# Fitting a minibinder to an AlpA family regulator

A tryptophan, with its broad, flat ring, sits beside an arginine on one helix of our target, an AlpA family phage regulatory protein from Alphaproteobacteria. A 73-residue minibinder faces this site with two helices.

Target sequence: MTCRIPETESTKKTKPDPAALFLTDYQVGARYGTNRSTIWRWLKNDPSFPRPLSLSSGCSRWRIAELEAWEHQKAA

Starting binder: TSAEKAKKLRILRIIRQMLKNDIENIKRQIAAKGGKKKSKKSKKAEEEDERDLRQAIRNLPAIEAAIAELESA

This is the structural model for those sequences.
């Protein structure tokens, strides 16, 4: 269930903050006040909803910029 | 600010429409499955669909209330 990056970024100084640029299905649900099952249903039912980046099996991420672009497109 | 209000309202209107679409789609899926033989995995998926339907129906009035509050402010 958890997405793990190989131990190439486990340093004390800094580490990448992918959550600042990418969201999990759960985080996308929280963004829109719903749950992750609804997000996957939107993906399936709405061709305009952004497709996730699949990092590995069971590890999908949405780019925040793509979610924002979709929000503007959908409201237009 | 006014820009933040407009952004929230835009997102809320999108969520409202998506929830309305979800309610209709989930109702159709449940009706289509009602007369079919169920597997153990299919039963779990249907329980999640029913939960999502109840959540969407419960959430829609709150979304509409939030929209109305922002429009009146």
């Amino acid at each position: 269930m958890t997405c793990r990056i190989p131990e190439t970024e486990s340093t004390k100084k800094t580490k990448p903050d992918p959550a600042a640029l990418f969201l999990t299905d759960y985080q996308v649900g929280a963004r829109y006040g719903t749950n992750r099952s609804t997000i996957w249903r939107w993906l399936k039912n709405d061709p305009s909803f952004p497709r996730p980046l699949s990092l590995s099996s069971g590890c999908s991420r949405w780019r925040i910029a793509e979610l924002e672009a979709w929000e503007h497109q959908k409201a237009a | 600010t006014s820009a933040e209000k407009a952004k929230k309202l835009r997102i809320l209107r999108i969520i409202r429409q998506m929830l309305k679409n979800d309610i209709e789609n989930i109702k159709r899926q449940i009706a289509a499955k009602g007369g079919k033989k169920k597997s153990k995995k299919s039963k779990k998926a249907e329980e999640e669909d029913e939960r999502d339907l109840r959540q969407a129906i419960r959430n829609l009035p709150a979304i509409e209330a939030a929209i109305a509050e922002l429009e009146s402010a």

All structures and outcomes here come from computational prediction, not measurement. Each design is compared with its parent, the best binder so far, and only improvements carry forward. Residues belong to the binder unless marked as the target's.

## 1. Ile26 to Leu

Q: Ile26, in helix 1, rests against target Arg41. What does its isomer leucine do?

A: The change is predicted to be neutral. Leu26 only grazes the arginine, suggesting that this contact matters little in this parent.

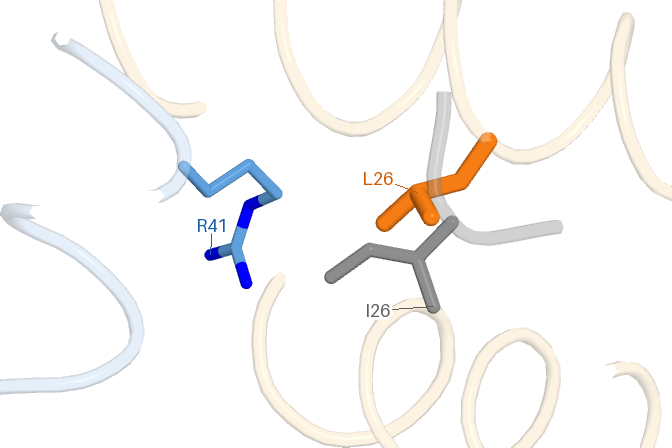
Ile26 to Leu beside target Arg41, with the old side chain gray, the new one orange and the target blue. These views use one predicted model apiece and draw its polar contacts as dashes; the text counts only contacts that most of the models share.

## 2. Ile14 to Val

Q: Ile14, in helix 1, lies against target Trp70, Glu71 and Lys74. What if it shrinks to valine?

A: This is computed to be favorable, and Val14 is kept. It retains all three partners, while Arg10 reaches target His72 and Lys7 nears the like-charged target Arg31. A smaller side chain may let the helix settle better.

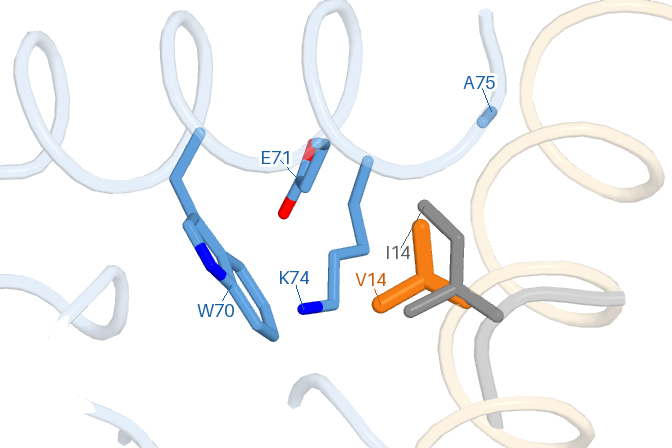
Ile14 to Val among target Trp70, Glu71, Lys74 and Ala75.

## 3. Ala62 to Gly

Q: Ala62, in helix 2, has no lasting contact with the target. Does glycine make a difference?

A: Its effect is predicted to be neutral. Gly62 also stays clear of the target, and gains and losses elsewhere may cancel.

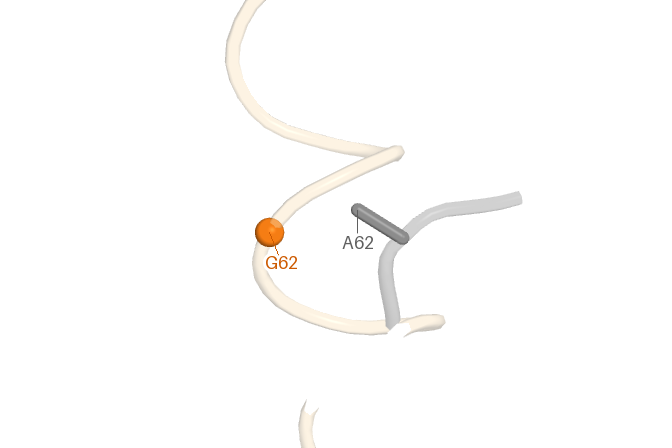
Ala62 to Gly, with no target residue close enough to show.

## 4. Asn25 to Ser

Q: Asn25, in helix 1, just brushes target Asn45. How does serine compare?

A: Serine is predicted to be neutral. It forms a hydrogen bond with that asparagine, perhaps merely replacing one with water.

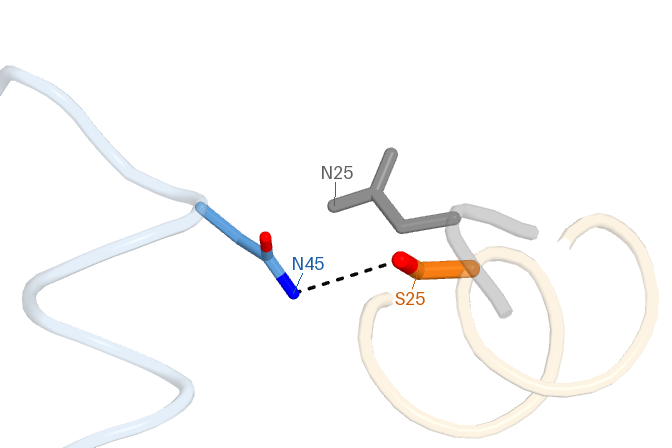
Asn25 to Ser near target Asn45.

## 5. Ile11 to Trp and Gln29 to Ser

Q: In helix 1, Ile11 contacts target Tyr32 and Glu71, and Gln29 skims target Asn45. What happens with tryptophan and serine, respectively?

A: The pair is predicted to be strongly deleterious, leaving no reliable binding pose. Tryptophan may be too bulky, but neither change is tested alone.

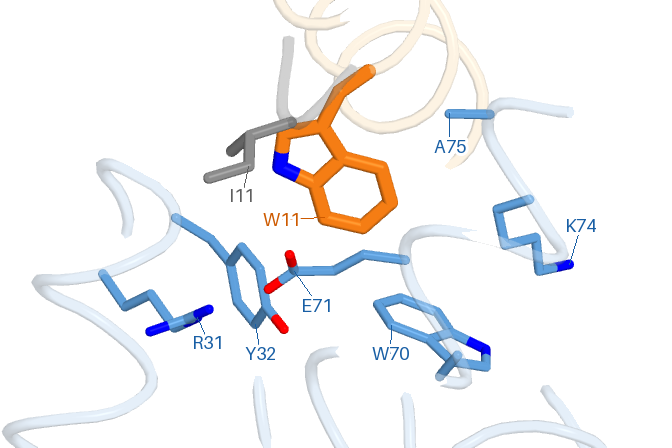
Ile11 to Trp near target Tyr32, Trp70, Glu71 and Ala75.

## 6. Met18 to Leu

Q: Met18, in helix 1, nestles against target Trp42, Asp46 and Trp70. How does leucine fare?

A: It is computed to be unfavorable. Leu18 keeps both tryptophans but loses the aspartate. A branched side chain probably follows the rings less well than flexible methionine.

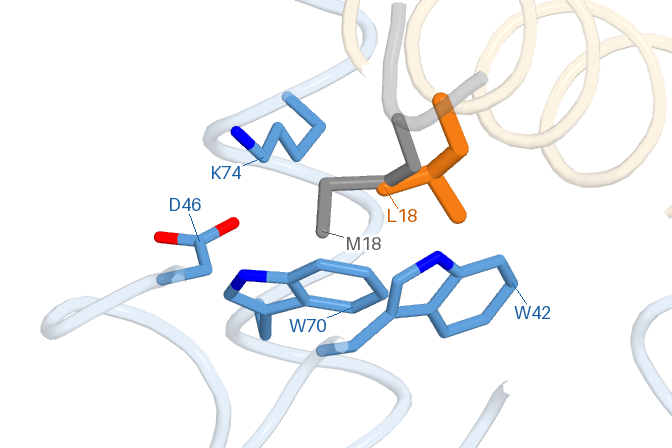
Met18 to Leu among target Trp42, Asp46, Trp70 and Lys74.

## 7. Lys7 to Arg and Ala56 to Asp

Q: Lys7, in helix 1, lies near the positive target Arg31, while Ala56, in helix 2, has no consistent partner. What do arginine and aspartate do in their places?

A: Together they are predicted to be beneficial, and both carry forward. In a shifted pose, Arg7 forms a salt bridge with target Glu71 and leans on target His72. Asp56 hydrogen-bonds to target Thr38 and pairs with target Arg41, while Ile15 gains target Trp42 and Trp70. Better charge matching is a plausible reason, though the credit cannot be divided.

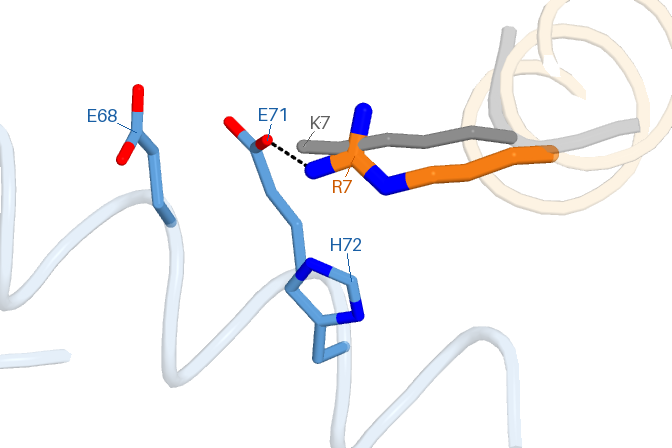
Lys7 to Arg near target Glu68, Glu71 and His72, with the old binder laid onto the new pose.

## 8. Met18 to Phe and Asn25 to Asp

Q: Met18 touches target Trp42, Asp46 and Trp70, and Asn25 grazes target Asn45. What if they become phenylalanine and aspartate?

A: The result is computed to be highly unfavorable, and the binder cannot be placed with confidence. A rigid ring may crowd the tryptophans, or the added charge may be responsible.

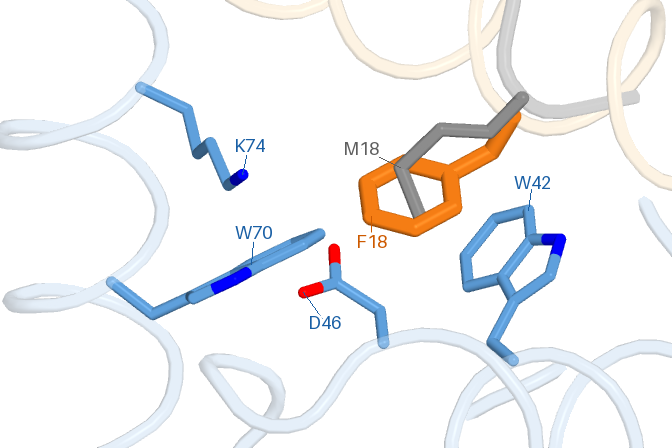
Met18 to Phe among target Trp42, Asp46, Trp70 and Lys74.

## 9. Arg7 to Leu

Q: Arg7 pairs with target Glu71 and touches target His72. What follows with uncharged leucine?

A: Leucine is predicted to be deleterious. It keeps the histidine contact but cannot form a salt bridge, suggesting that a long, positive side chain suits this spot.

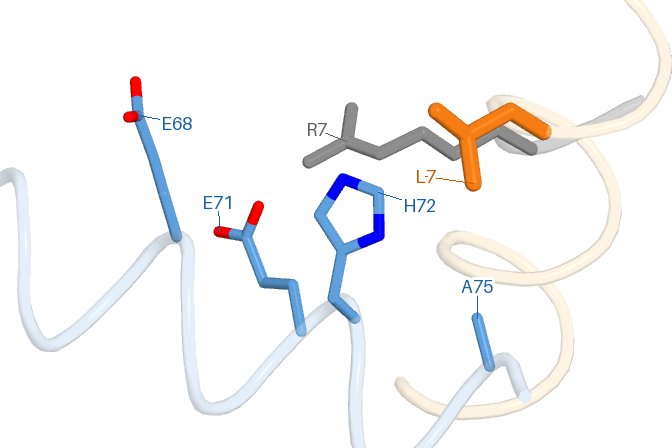
Arg7 to Leu near target Glu68, Glu71, His72 and Ala75.

## 10. Asn59 to His

Q: Asn59, in helix 2, hydrogen-bonds to target Asn35. How does histidine compare?

A: This design is computed to be unfavorable. His59 lies against target Gly33 and Thr34, bonding to the glycine's backbone. Giving up target Asn35 may be the cost, although Gln55 now bonds to it. Arg7 also loses its salt bridge.

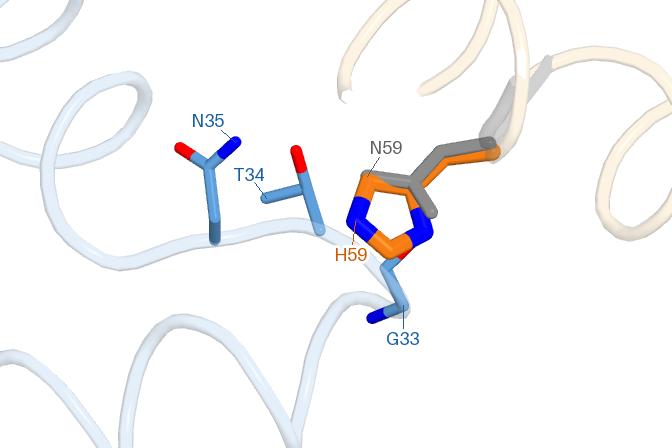
Asn59 to His beside target Gly33, Thr34 and Asn35.

## 11. Ile26 to Leu

Q: Ile26 still rests on target Arg41. What does leucine do in the current parent?

A: Here it is predicted to be beneficial, and it is kept. Leu26 now sits against the arginine, while Arg7 loses its salt bridge and Met18 leaves target Asp46. The changes adopted since design 1 may have positioned leucine for a better fit.

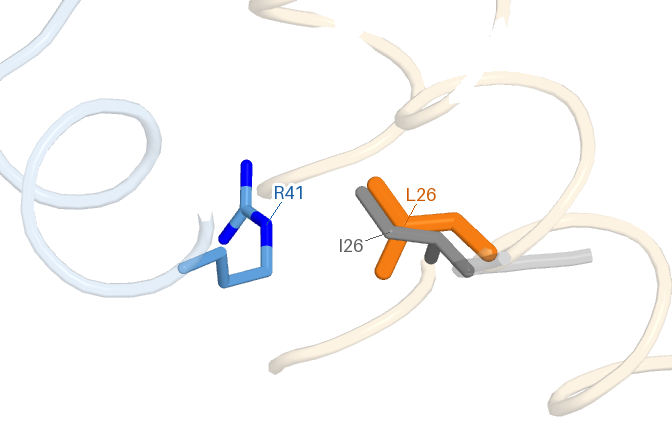
Ile26 to Leu beside target Arg41.

## 12. Gln55 to Asn

Q: Gln55, in helix 2, leans on target Asn35. Does shortening it to asparagine matter?

A: The shorter amide is predicted to be neutral, probably because it preserves that contact.

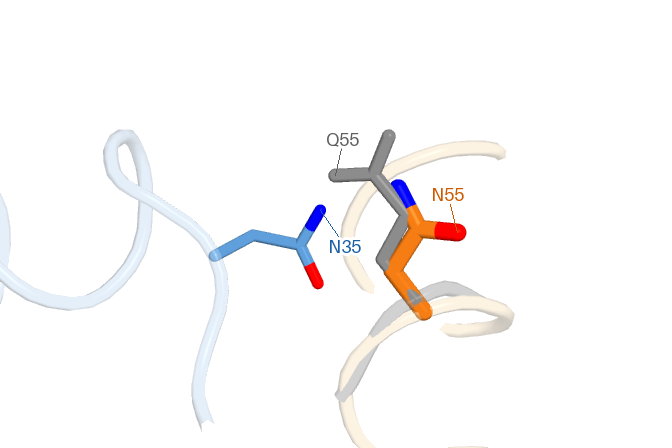
Gln55 to Asn beside target Asn35, with the old binder laid onto the new pose.

## 13. Ile11 to Leu

Q: Ile11 now contacts target Glu71 and Ala75. What about leucine here?

A: The change is computed to be favorable and joins the parent. Leu11 retains only the glutamate, so the contacts do not explain the gain.

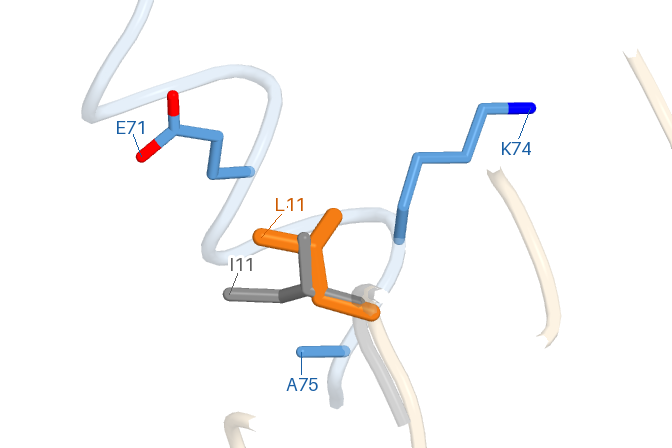
Ile11 to Leu near target Glu71, Lys74 and Ala75.

## 14. Asp56 to Pro

Q: Asp56 bonds to target Thr38 and pairs with target Arg41. What does proline do?

A: Proline is predicted to be severely deleterious. Both interactions vanish, and Pro56 hardly reaches the arginine. Lacking a backbone amide hydrogen, it may also distort helix 2.

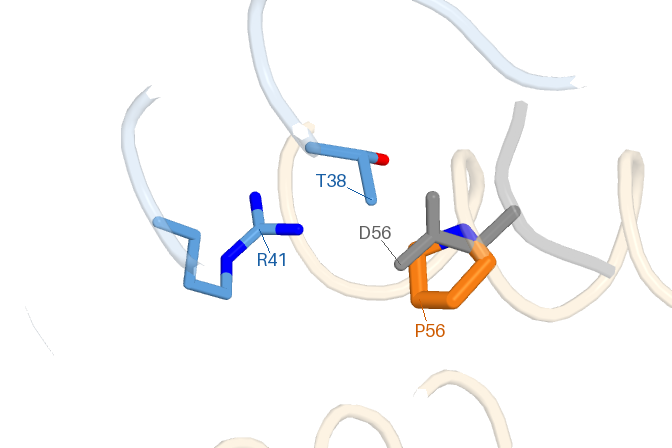
Asp56 to Pro beside target Thr38 and Arg41.

## 15. Asp22 to Val

Q: Asp22, in helix 1, makes a salt bridge with target Arg41. How does nonpolar valine fare?

A: The swap is predicted to be neutral. Val22 still touches the arginine, and although Asp56 also loses its bridge, Asp49 forms a new one, which may compensate.

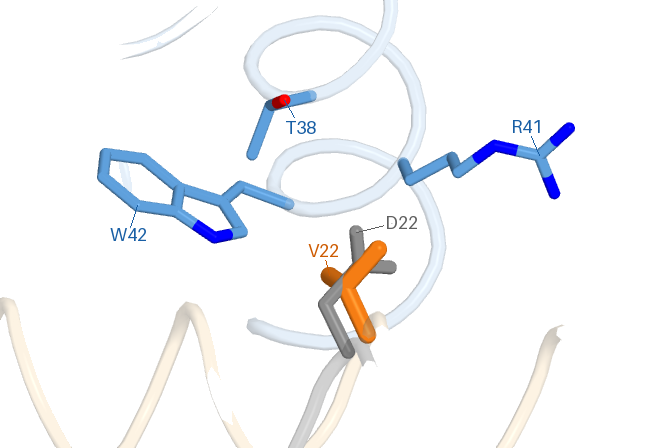
Asp22 to Val near target Thr38, Arg41 and Trp42.

## 16. Asp52 to Asn

Q: Asp52, in helix 2, also pairs with target Arg41. What if asparagine removes its charge?

A: Removing it is predicted to be neutral. Asn52 stays against the arginine and hydrogen-bonds to target Ser37, possibly offsetting the lost bridge.

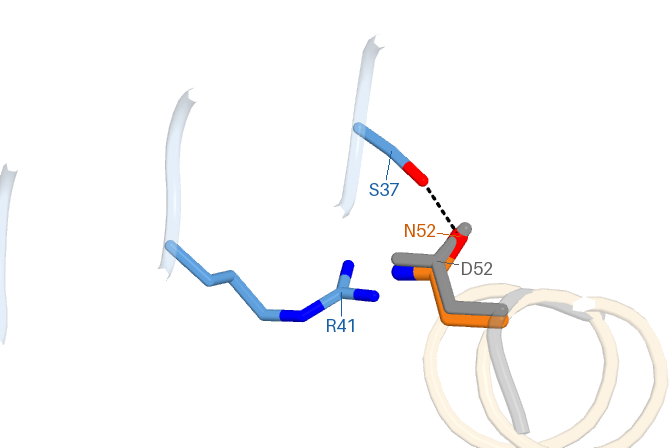
Asp52 to Asn beside target Ser37 and Arg41.

## 17. Asn59 to Arg

Q: Asn59 bonds to target Asn35. What happens with the longer arginine?

A: Arginine is predicted to be neutral. It stretches along target Gly33, Thr34 and Asn35 and keeps the original hydrogen bond, which may explain why it is tolerated where histidine is not.

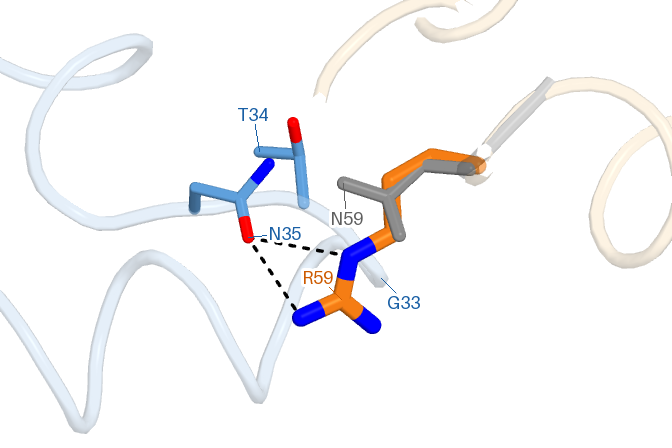
Asn59 to Arg beside target Gly33, Thr34 and Asn35.

## 18. Val14 to Asp and Asp52 to His

Q: Val14 rests on target Lys74, and Asp52 pairs with target Arg41. What if they become aspartate and histidine?

A: The combination is computed to be strongly unfavorable, with no trustworthy pose. Burying a charge at position 14 is a likely cause, but His52 may contribute.

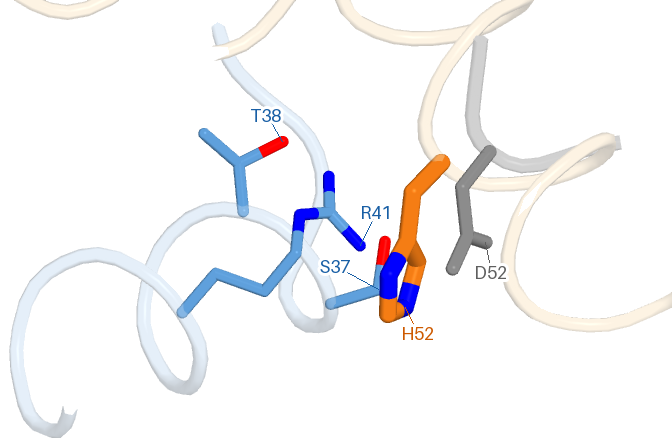
Asp52 to His near target Ser37, Thr38 and Arg41, with the variant laid onto the parent's pose.

## What this target wants

Design 13 is the best overall and is predicted to be far more favorable than the start. It combines Lys7 to Arg, Ile11 to Leu, Ile14 to Val, Ile26 to Leu and Ala56 to Asp.

Final binder: TSAEKARKLRLLRVIRQMLKNDIENLKRQIAAKGGKKKSKKSKKAEEEDERDLRQDIRNLPAIEAAIAELESA

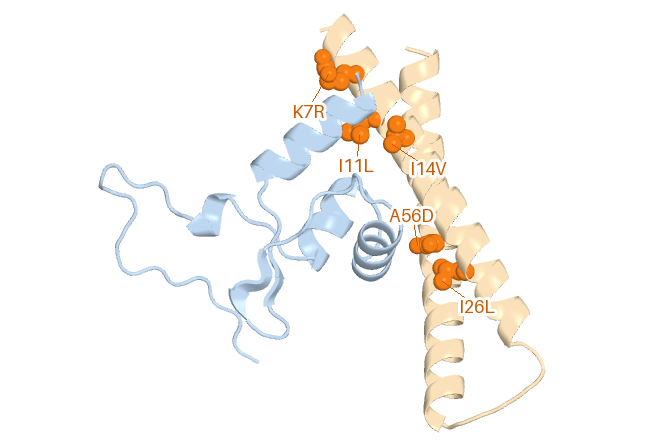
The final complex, with the target pale blue, the binder pale orange and the changed side chains as orange spheres.

Along helix 1, the predictions favor nonpolar side chains of moderate size. Ile15 and flexible Met18 cover target Trp42 and Trp70, while Leu11 and Val14 meet target Glu71 and Lys74. Nearby, Arg10 bonds to the backbone of target Ala75, and position 7 prefers arginine to leucine, although its salt bridge is absent from the final model.

Around target Arg41, they favor Leu26, in the right parent, and a cluster of aspartates. Asp22 or Asp52 can each lose its charge without a predicted penalty, while Asp56 also reaches target Thr38. Position 59 appears to want a side chain that hydrogen-bonds to target Asn35.

The predictions argue against leucine at 18, histidine at 59 and especially proline at 56. Aromatic rings at 11 or 18 and a negative charge at 14 are also suspect, though each is tested only alongside another change.